The target is a zinc uptake regulator of the Fur family, from Pseudomonadota: MSVDIEQIIKKSREVCASAGTKLTHKRKNVLMVLLASATPLSAYEIVDRYKAQFQESLPVMSVYRMLDFLIQEKLVHKLETAGQYMSCAHIACDHQHETPQFLICDRCGSVKEVGIKKRIIEELERSIQSTGFMLAQKQLELHGVCEHCQSHPA

The starting binder is a nanobody: QVQLQESGGGLVQAGGSLRLSCAASGQTFRIVNMGWFRQAPGKEREFVALISGRNGLTYYADSVQGRFTISRDNAETTVYLQMNSLKPEDTAVYYCAADVNDYNDDSDDFDYWGQGTQVTVSS

Predicted complex (target, then binder):
């Protein structure tokens, strides 16, 4: 895991540099906390894990500002319904990305990021718009049961 | 330079609501974040809410989550704090704050501060 993390951090710095911004030491450390987590984390959970991993406390407001930066740089995603954050699965990818959608397992809490074709999202929007409703966001958070939990019924 | 002016404070009974406003003026194009802080007598100043100038996302302290809403009017660079279901422990001076420095995210010190507006919640 540590080798993969180092390559992801290197790519993250390149993404920031090409956007004219900087992945500072503390911004990098917040990203590392998220990369090491198997599940999404709240801002307060990030504070706790940051302290455990780096032996340094951050005010939660600082974590929110760093998350806001990381989201703008598309290195982190916010899961709106849970108020939680996760690293982008595609930071180290060199291919074009579709709009990410999130598959949330109701059994174990795991979250899988998937790409859905733009045409499908546009068709969904048209169907909803015909009712007079306007979507506030195009990011879907879909609930279900992951492959592992399907294989191991409760 | 950026100047911040708060308004909307006052006395309200528990369970009531208030809406605070913060008007920014001067070099407002430089602002990257705006937020609200509060300081009760004898306590340190604490974070209440933040709204991002980058993407409009909002962030809240646990103590106010679900009761307070931060929003902004981009046309006037005014930020609002809608405070519902107010409790006596919400009594404090509320300060508006703004960041213009992209790298000032690792401290609780903002670049510009308002003078504060008193909110008093009676039981």
């Amino acid at each position: 895991m540590s080798v993969d993390i180092e390559q992801i951090i290197k790519k993250s710095r390149e993404v920031c540099a090409s956007a004219g911004t900087k992945l500072t030491h503390k911004r990098k450390n917040v990203l590392m906390v998220l990369l090491a987590s198997a599940t999404p984390l709240s801002a307060y959970e990030i504070v706790d894990r940051y302290k455990a991993q780096f032996q340094e406390s951050l005010p939660v407001m600082s974590v929110y500002r760093m998350l806001d930066f990381l989201i703008q740089e598309k290195l982190v995603h916010k899961l709106e319904t849970a108020g939680q954050y996760m690293s982008c699965a595609h930071i180290a990818c060199d291919h074009q990305h579709e709009t990410p959608q999130f598959l949330i397992c109701d059994r174990c809490g795991s979250v899988k990021e998937v790409g859905i074709k733009k045409r499908i999202i546009e068709e969904l929007e048209r169907s909803i718009q015909s009712t007079g409703f306007m979507l506030a966001q195009k990011q879907l958070e879909l609930h279900g049961v992951c492959e592992h939990c399907q294989s191991h019924p409760a | 330079q950026v100047q911040l002016q708060e308004s909307g404070g006052g006395l309200v009974q528990a369970g009531g609501s208030l809406r605070l406003s913060c008007a920014a003026s001067g070099q407002t194009f430089r602002i990257v974040n705006m937020g609200w802080f509060r300081q009760a007598p004898g306590k340190e100043r604490e974070f209440v809410a933040l709204i991002s100038g980058r993407n409009g996302l909002t962030y809240y302290a646990d103590s106010v989550q679900g009761r307070f809403t931060i929003s902004r009017d981009n046309a006037e660079t005014t930020v609002y704090l809608q405070m519902n279901s107010l409790k006596p422990e919400d009594t404090a001076v509320y300060y508006c704050a703004a960041d213009v420095n992209d790298y000032n995210d690792d401290s609780d010190d903002f670049d510009y501060w308002g003078q504060g507006t008193q909110v008093t919640v009676s039981s």

The site centres on the target's helical residues Met61, Tyr64, Arg65 and Asp68, with a second patch from Thr21 to Arg27. The nanobody's CDR2 surrounds target Asp68, framework aromatics cover target Met61 and Tyr64, and an acidic CDR3 faces target Lys26, Arg27 and Arg65. Numbering is sequential along each chain, not an antibody scheme. All structures and outcomes here are computed, and none has been measured.

The first variant changes binder Ser107 to Asp, in CDR3, and ranks better than the start. Its backbone keeps a hydrogen bond to target Arg65 and loses that to Ser62. Nearby, the loop gains contacts with target Thr21, Lys22 and Thr24 while giving up others, including binder Asp105's salt bridge to target Arg27. Extra negative charge may suit this basic surface, although Asp107 forms no salt bridge itself. This variant becomes the parent, the design on which further substitutions are made.

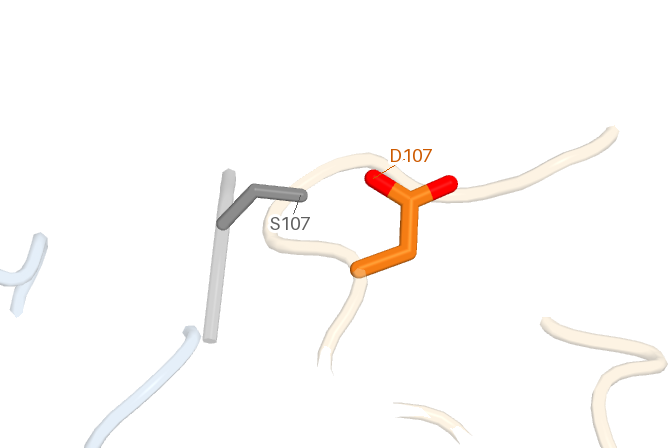
Ser107 to Asp, with the old binder laid onto the new pose, the old side chain gray and the new orange; target residues, blue in close-ups, are too distant to appear. These views use one predicted model apiece and draw its polar contacts as dashes; the description keeps to bonds found in a majority of the models.

Changing binder Asn55 to Pro decreases predicted affinity. Asn55 hydrogen-bonds to target Asp68, whereas proline makes no lasting contact, and neighbouring binder Arg54 loses its salt bridge to the same aspartate. Proline cannot donate a hydrogen bond and may also distort CDR2.

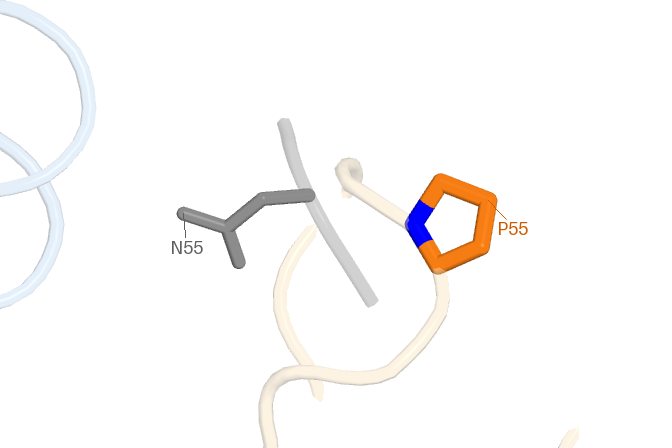
Asn55 to Pro, with the old binder laid onto the new pose and no target residue near enough to draw.

With binder Tyr59 to Trp, the design ranks far worse. The tyrosine lies against target Tyr64 and Asp68 and hydrogen-bonds to the latter. The variant cannot be placed reliably on the target, so its contacts are unknown; the larger ring, lacking a hydroxyl, plausibly fits poorly.

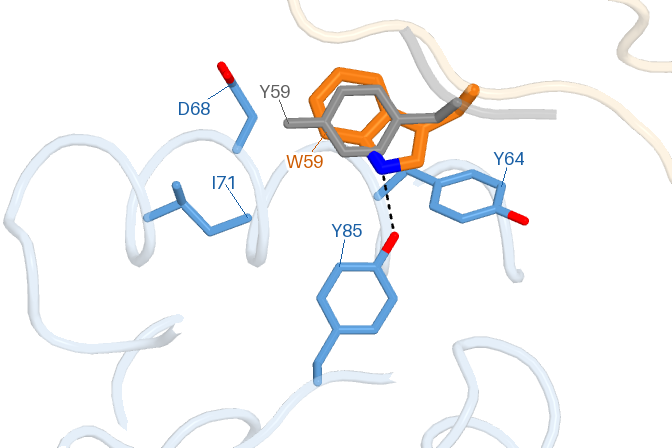
Tyr59 to Trp, with target Tyr64, Asp68, Ile71 and Tyr85.

Binder Asn55 to Glu and Thr58 to Ala, made together, sharply decrease predicted affinity. In the parent, Asn55 bonds to target Asp68 and the Thr58 backbone to target Lys78; the variant has no dependable pose. Glutamate could be repelled by target Asp68, but the two effects cannot be separated.

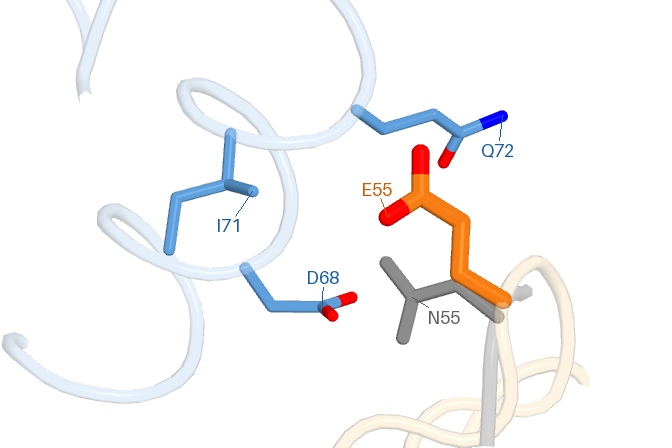
Asn55 to Glu, with target Asp68, Ile71 and Gln72.

Substituting binder Asp106 to Trp ranks worse. The aspartate hydrogen-bonds to target Thr24 and the backbone of His25 and Lys26, while tryptophan only grazes Lys26. Binder Asp105 takes over some of these contacts, but a small hydrogen-bond acceptor seems to suit position 106 better than a bulky ring.

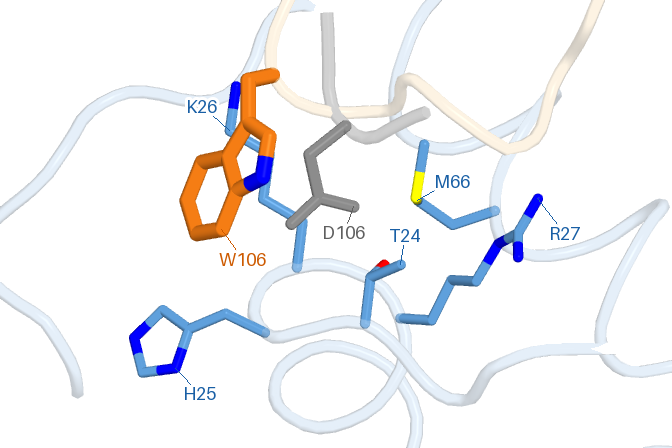
Asp106 to Trp, with target Thr24, His25, Lys26, Arg27 and Met66.

For binder Asp99 to Asn, predicted affinity decreases. A salt bridge with target Arg65 becomes a hydrogen bond, and CDR3 contacts with target Lys22 and Thr24 are lost. Because the two side chains are nearly the same shape, the charge probably matters.

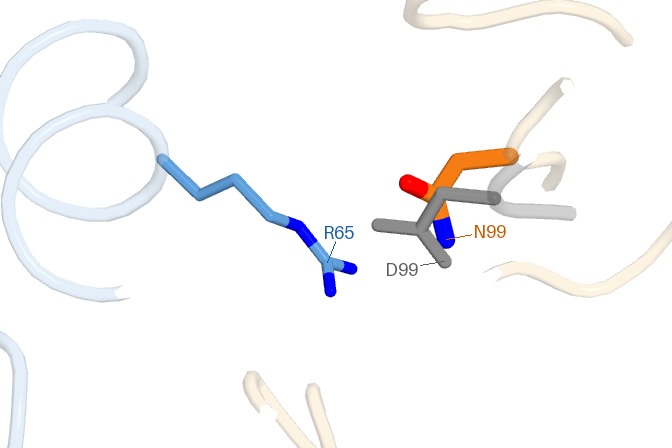
Asp99 to Asn, with target Arg65.

The variant with binder Phe110 to Val ranks below the parent. The ring rests against target Met61 and Arg65, whereas valine scarcely reaches Met61. The shorter side chain presumably covers less of the methionine and of the arginine's nonpolar stem.

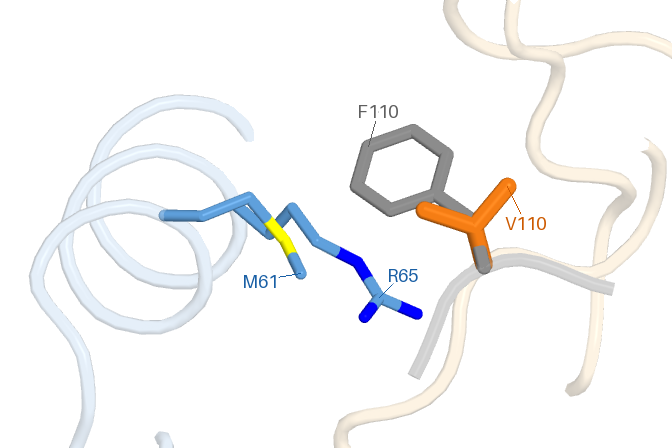
Phe110 to Val, with target Met61 and Arg65.

Changing binder Asn104 to Ser lowers predicted affinity. Asparagine leans on target Lys22, and serine holds no steady contact. Binder Asp106 also loses its bonds to the backbone of target His25 and Lys26. New contacts with target Arg65, including a salt bridge from binder Asp107, apparently do not compensate.

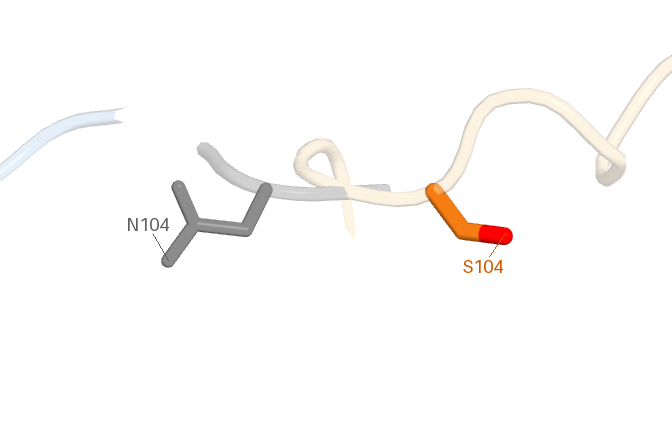
Asn104 to Ser, with the old binder overlaid on the new pose and no target residue within drawing range.

Binder Leu50 to Ile ranks far worse. Leucine only brushes target Tyr64 and Arg65, and the variant yields no trustworthy pose. Such light contacts do not explain the drop; branching closer to the backbone might disturb how CDR2 is seated.

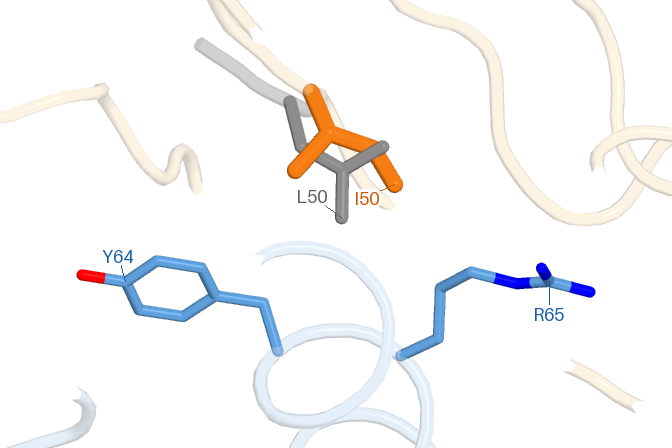
Leu50 to Ile, with target Tyr64 and Arg65.

In CDR1, binder Asn33 to Phe increases predicted affinity. Asparagine hardly meets target Arg65 and Asp68, while phenylalanine settles against both, probably filling spare space beside the helix. The gain comes despite lost CDR3 contacts with target Lys22 and Thr24. Phe33 joins Asp107 in the parent.

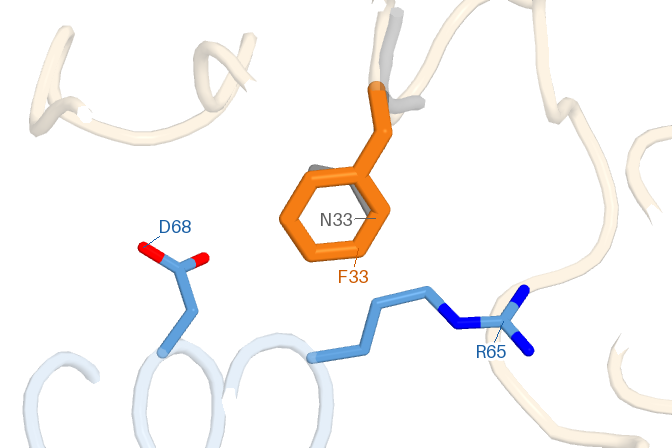
Asn33 to Phe, with target Arg65 and Asp68.

Combining binder Tyr59 to Leu with Asp105 to Lys greatly decreases predicted affinity. In this parent, Tyr59 contacts target Tyr64, Asp68 and Tyr85, while Asp105 hydrogen-bonds to target Thr24 and forms a salt bridge with Arg27. No reliable complex emerges. Losing the tyrosine, placing lysine beside a basic patch, or both could be responsible.

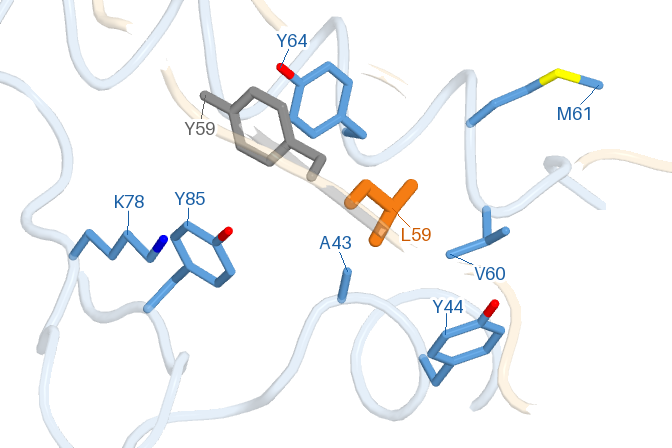
Tyr59 to Leu, with target residues including Tyr44, Met61, Tyr64 and Tyr85.

Combining binder Asn55 to Thr with Asp105 to Ala ranks better. Threonine retains the hydrogen bond to target Asp68 and adds close contact with Asp68 and Gln72. Alanine gives up the salt bridge and only skims target Thr24 and Arg27, while binder Asp106 regains bonds to target Thr24 and the Lys26 backbone. Binder Thr58 loses its backbone bond to target Lys78. Neither substitution can be credited alone, and both pass into the parent.

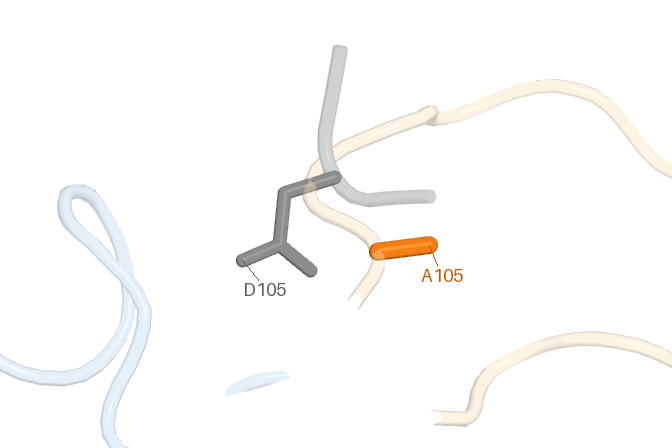
Asp105 to Ala, with the old binder laid onto the new pose and no target residue close enough to show.

With binder Tyr59 to Arg, predicted affinity falls steeply. Tyrosine's contacts with target Tyr64 and Asp68 give way to an uncertain pose, even though arginine could in principle pair with the aspartate. Alongside the tryptophan and leucine variants, this suggests a need for tyrosine's particular combination of ring and hydroxyl.

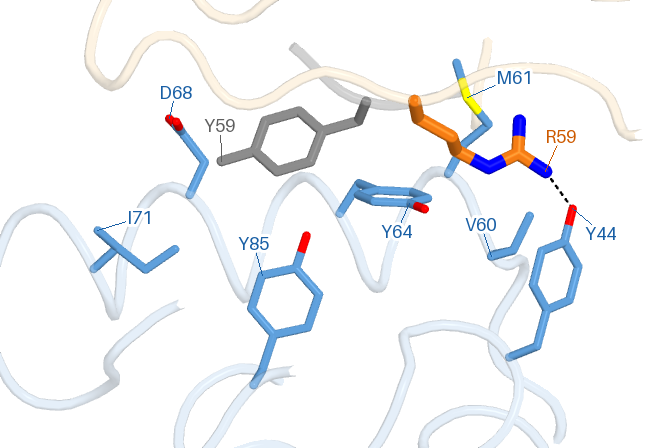
Tyr59 to Arg, with target residues including Tyr64, Asp68, Ile71 and Tyr85.

Binder Asp108 to Tyr ranks about level with the parent and is not kept. A hydrogen bond to target Ser62 is exchanged for ring contact with Pro59 and Ser62, while the backbone bond to target Arg65 survives. CDR2 gains bonds to target Arg65 and Lys78 without a net benefit.

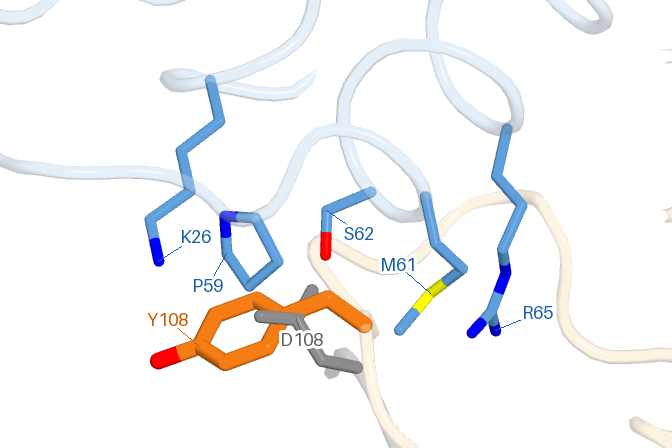
Asp108 to Tyr, with target Lys26, Pro59, Met61, Ser62 and Arg65.

Changing binder Asp108 to Gly leaves predicted affinity essentially unchanged, and the parent stays. Glycine loses the bonds to target Ser62 and Arg65, retaining only faint contact with the arginine, and binder Phe110 shifts its contact from target Met61 to Arg65. Since aspartate, tyrosine and glycine fare alike, this side chain probably contributes little.

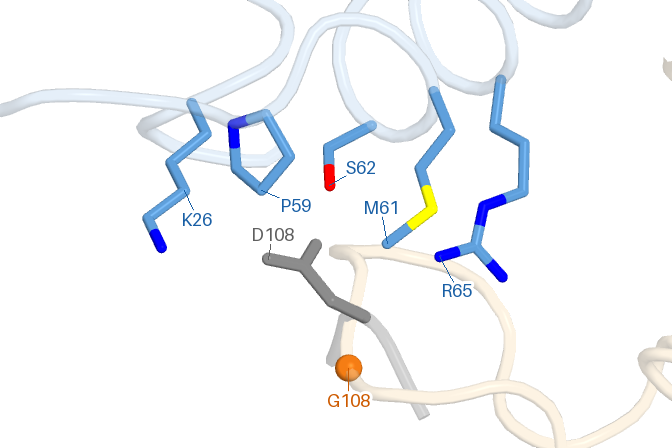
Asp108 to Gly, with target Lys26, Pro59, Met61, Ser62 and Arg65.

The variant with binder Tyr103 to Leu ranks about the same and is not carried forward. Tyrosine touches target Thr21, whereas leucine finds no consistent partner, and binder Asp106 loses its bond to the target Lys26 backbone. The contact with target Thr21 appears dispensable.

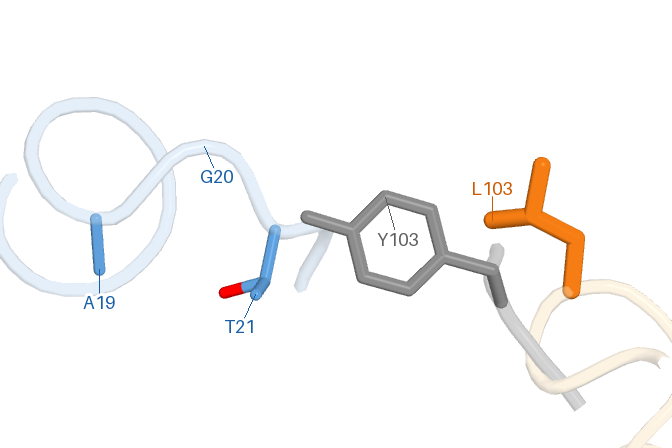
Tyr103 to Leu, with target Ala19, Gly20 and Thr21.

The best design carries Asn33 to Phe, Asn55 to Thr, Asp105 to Ala and Ser107 to Asp. It ranks far better than the start and has a confidently predicted interface.

Its sequence is: QVQLQESGGGLVQAGGSLRLSCAASGQTFRIVFMGWFRQAPGKEREFVALISGRTGLTYYADSVQGRFTISRDNAETTVYLQMNSLKPEDTAVYYCAADVNDYNADDDDFDYWGQGTQVTVSS

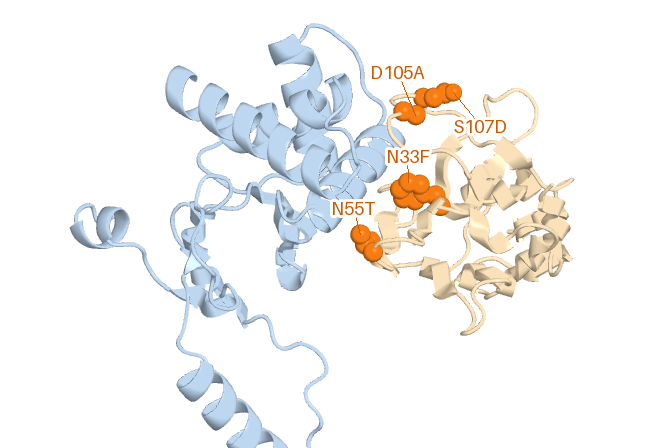
The final complex, with the target pale blue, the binder pale orange and the side chains that differ from the start as orange spheres.

Against this target, the predictions favor a binder fitted closely around target Tyr64, Arg65 and Asp68. On the binder, that means tyrosine at 59, an aromatic ring at 33 and 110, a negative charge at 99, and a small hydrogen-bond donor at 55. Binder Ser52 and Arg54 also engage target Asp68, and framework Phe37 and Phe47 cover target Met61, though these positions are untested. Elsewhere in CDR3, the predictions favor Asn104, Asp106 and Asp107. Binder positions 103 and 108 tolerate the changes tried, and alanine is accepted at 105 alongside Thr55.

The predictions most strongly disfavor replacing binder Tyr59 or changing Leu50 to Ile. They also go against proline at 55, bulk at 106, neutralizing 99, and shortening 104 or 110. Glutamate at 55 and lysine at 105 would each face a like charge on the target and look best avoided, though each is seen only together with another substitution.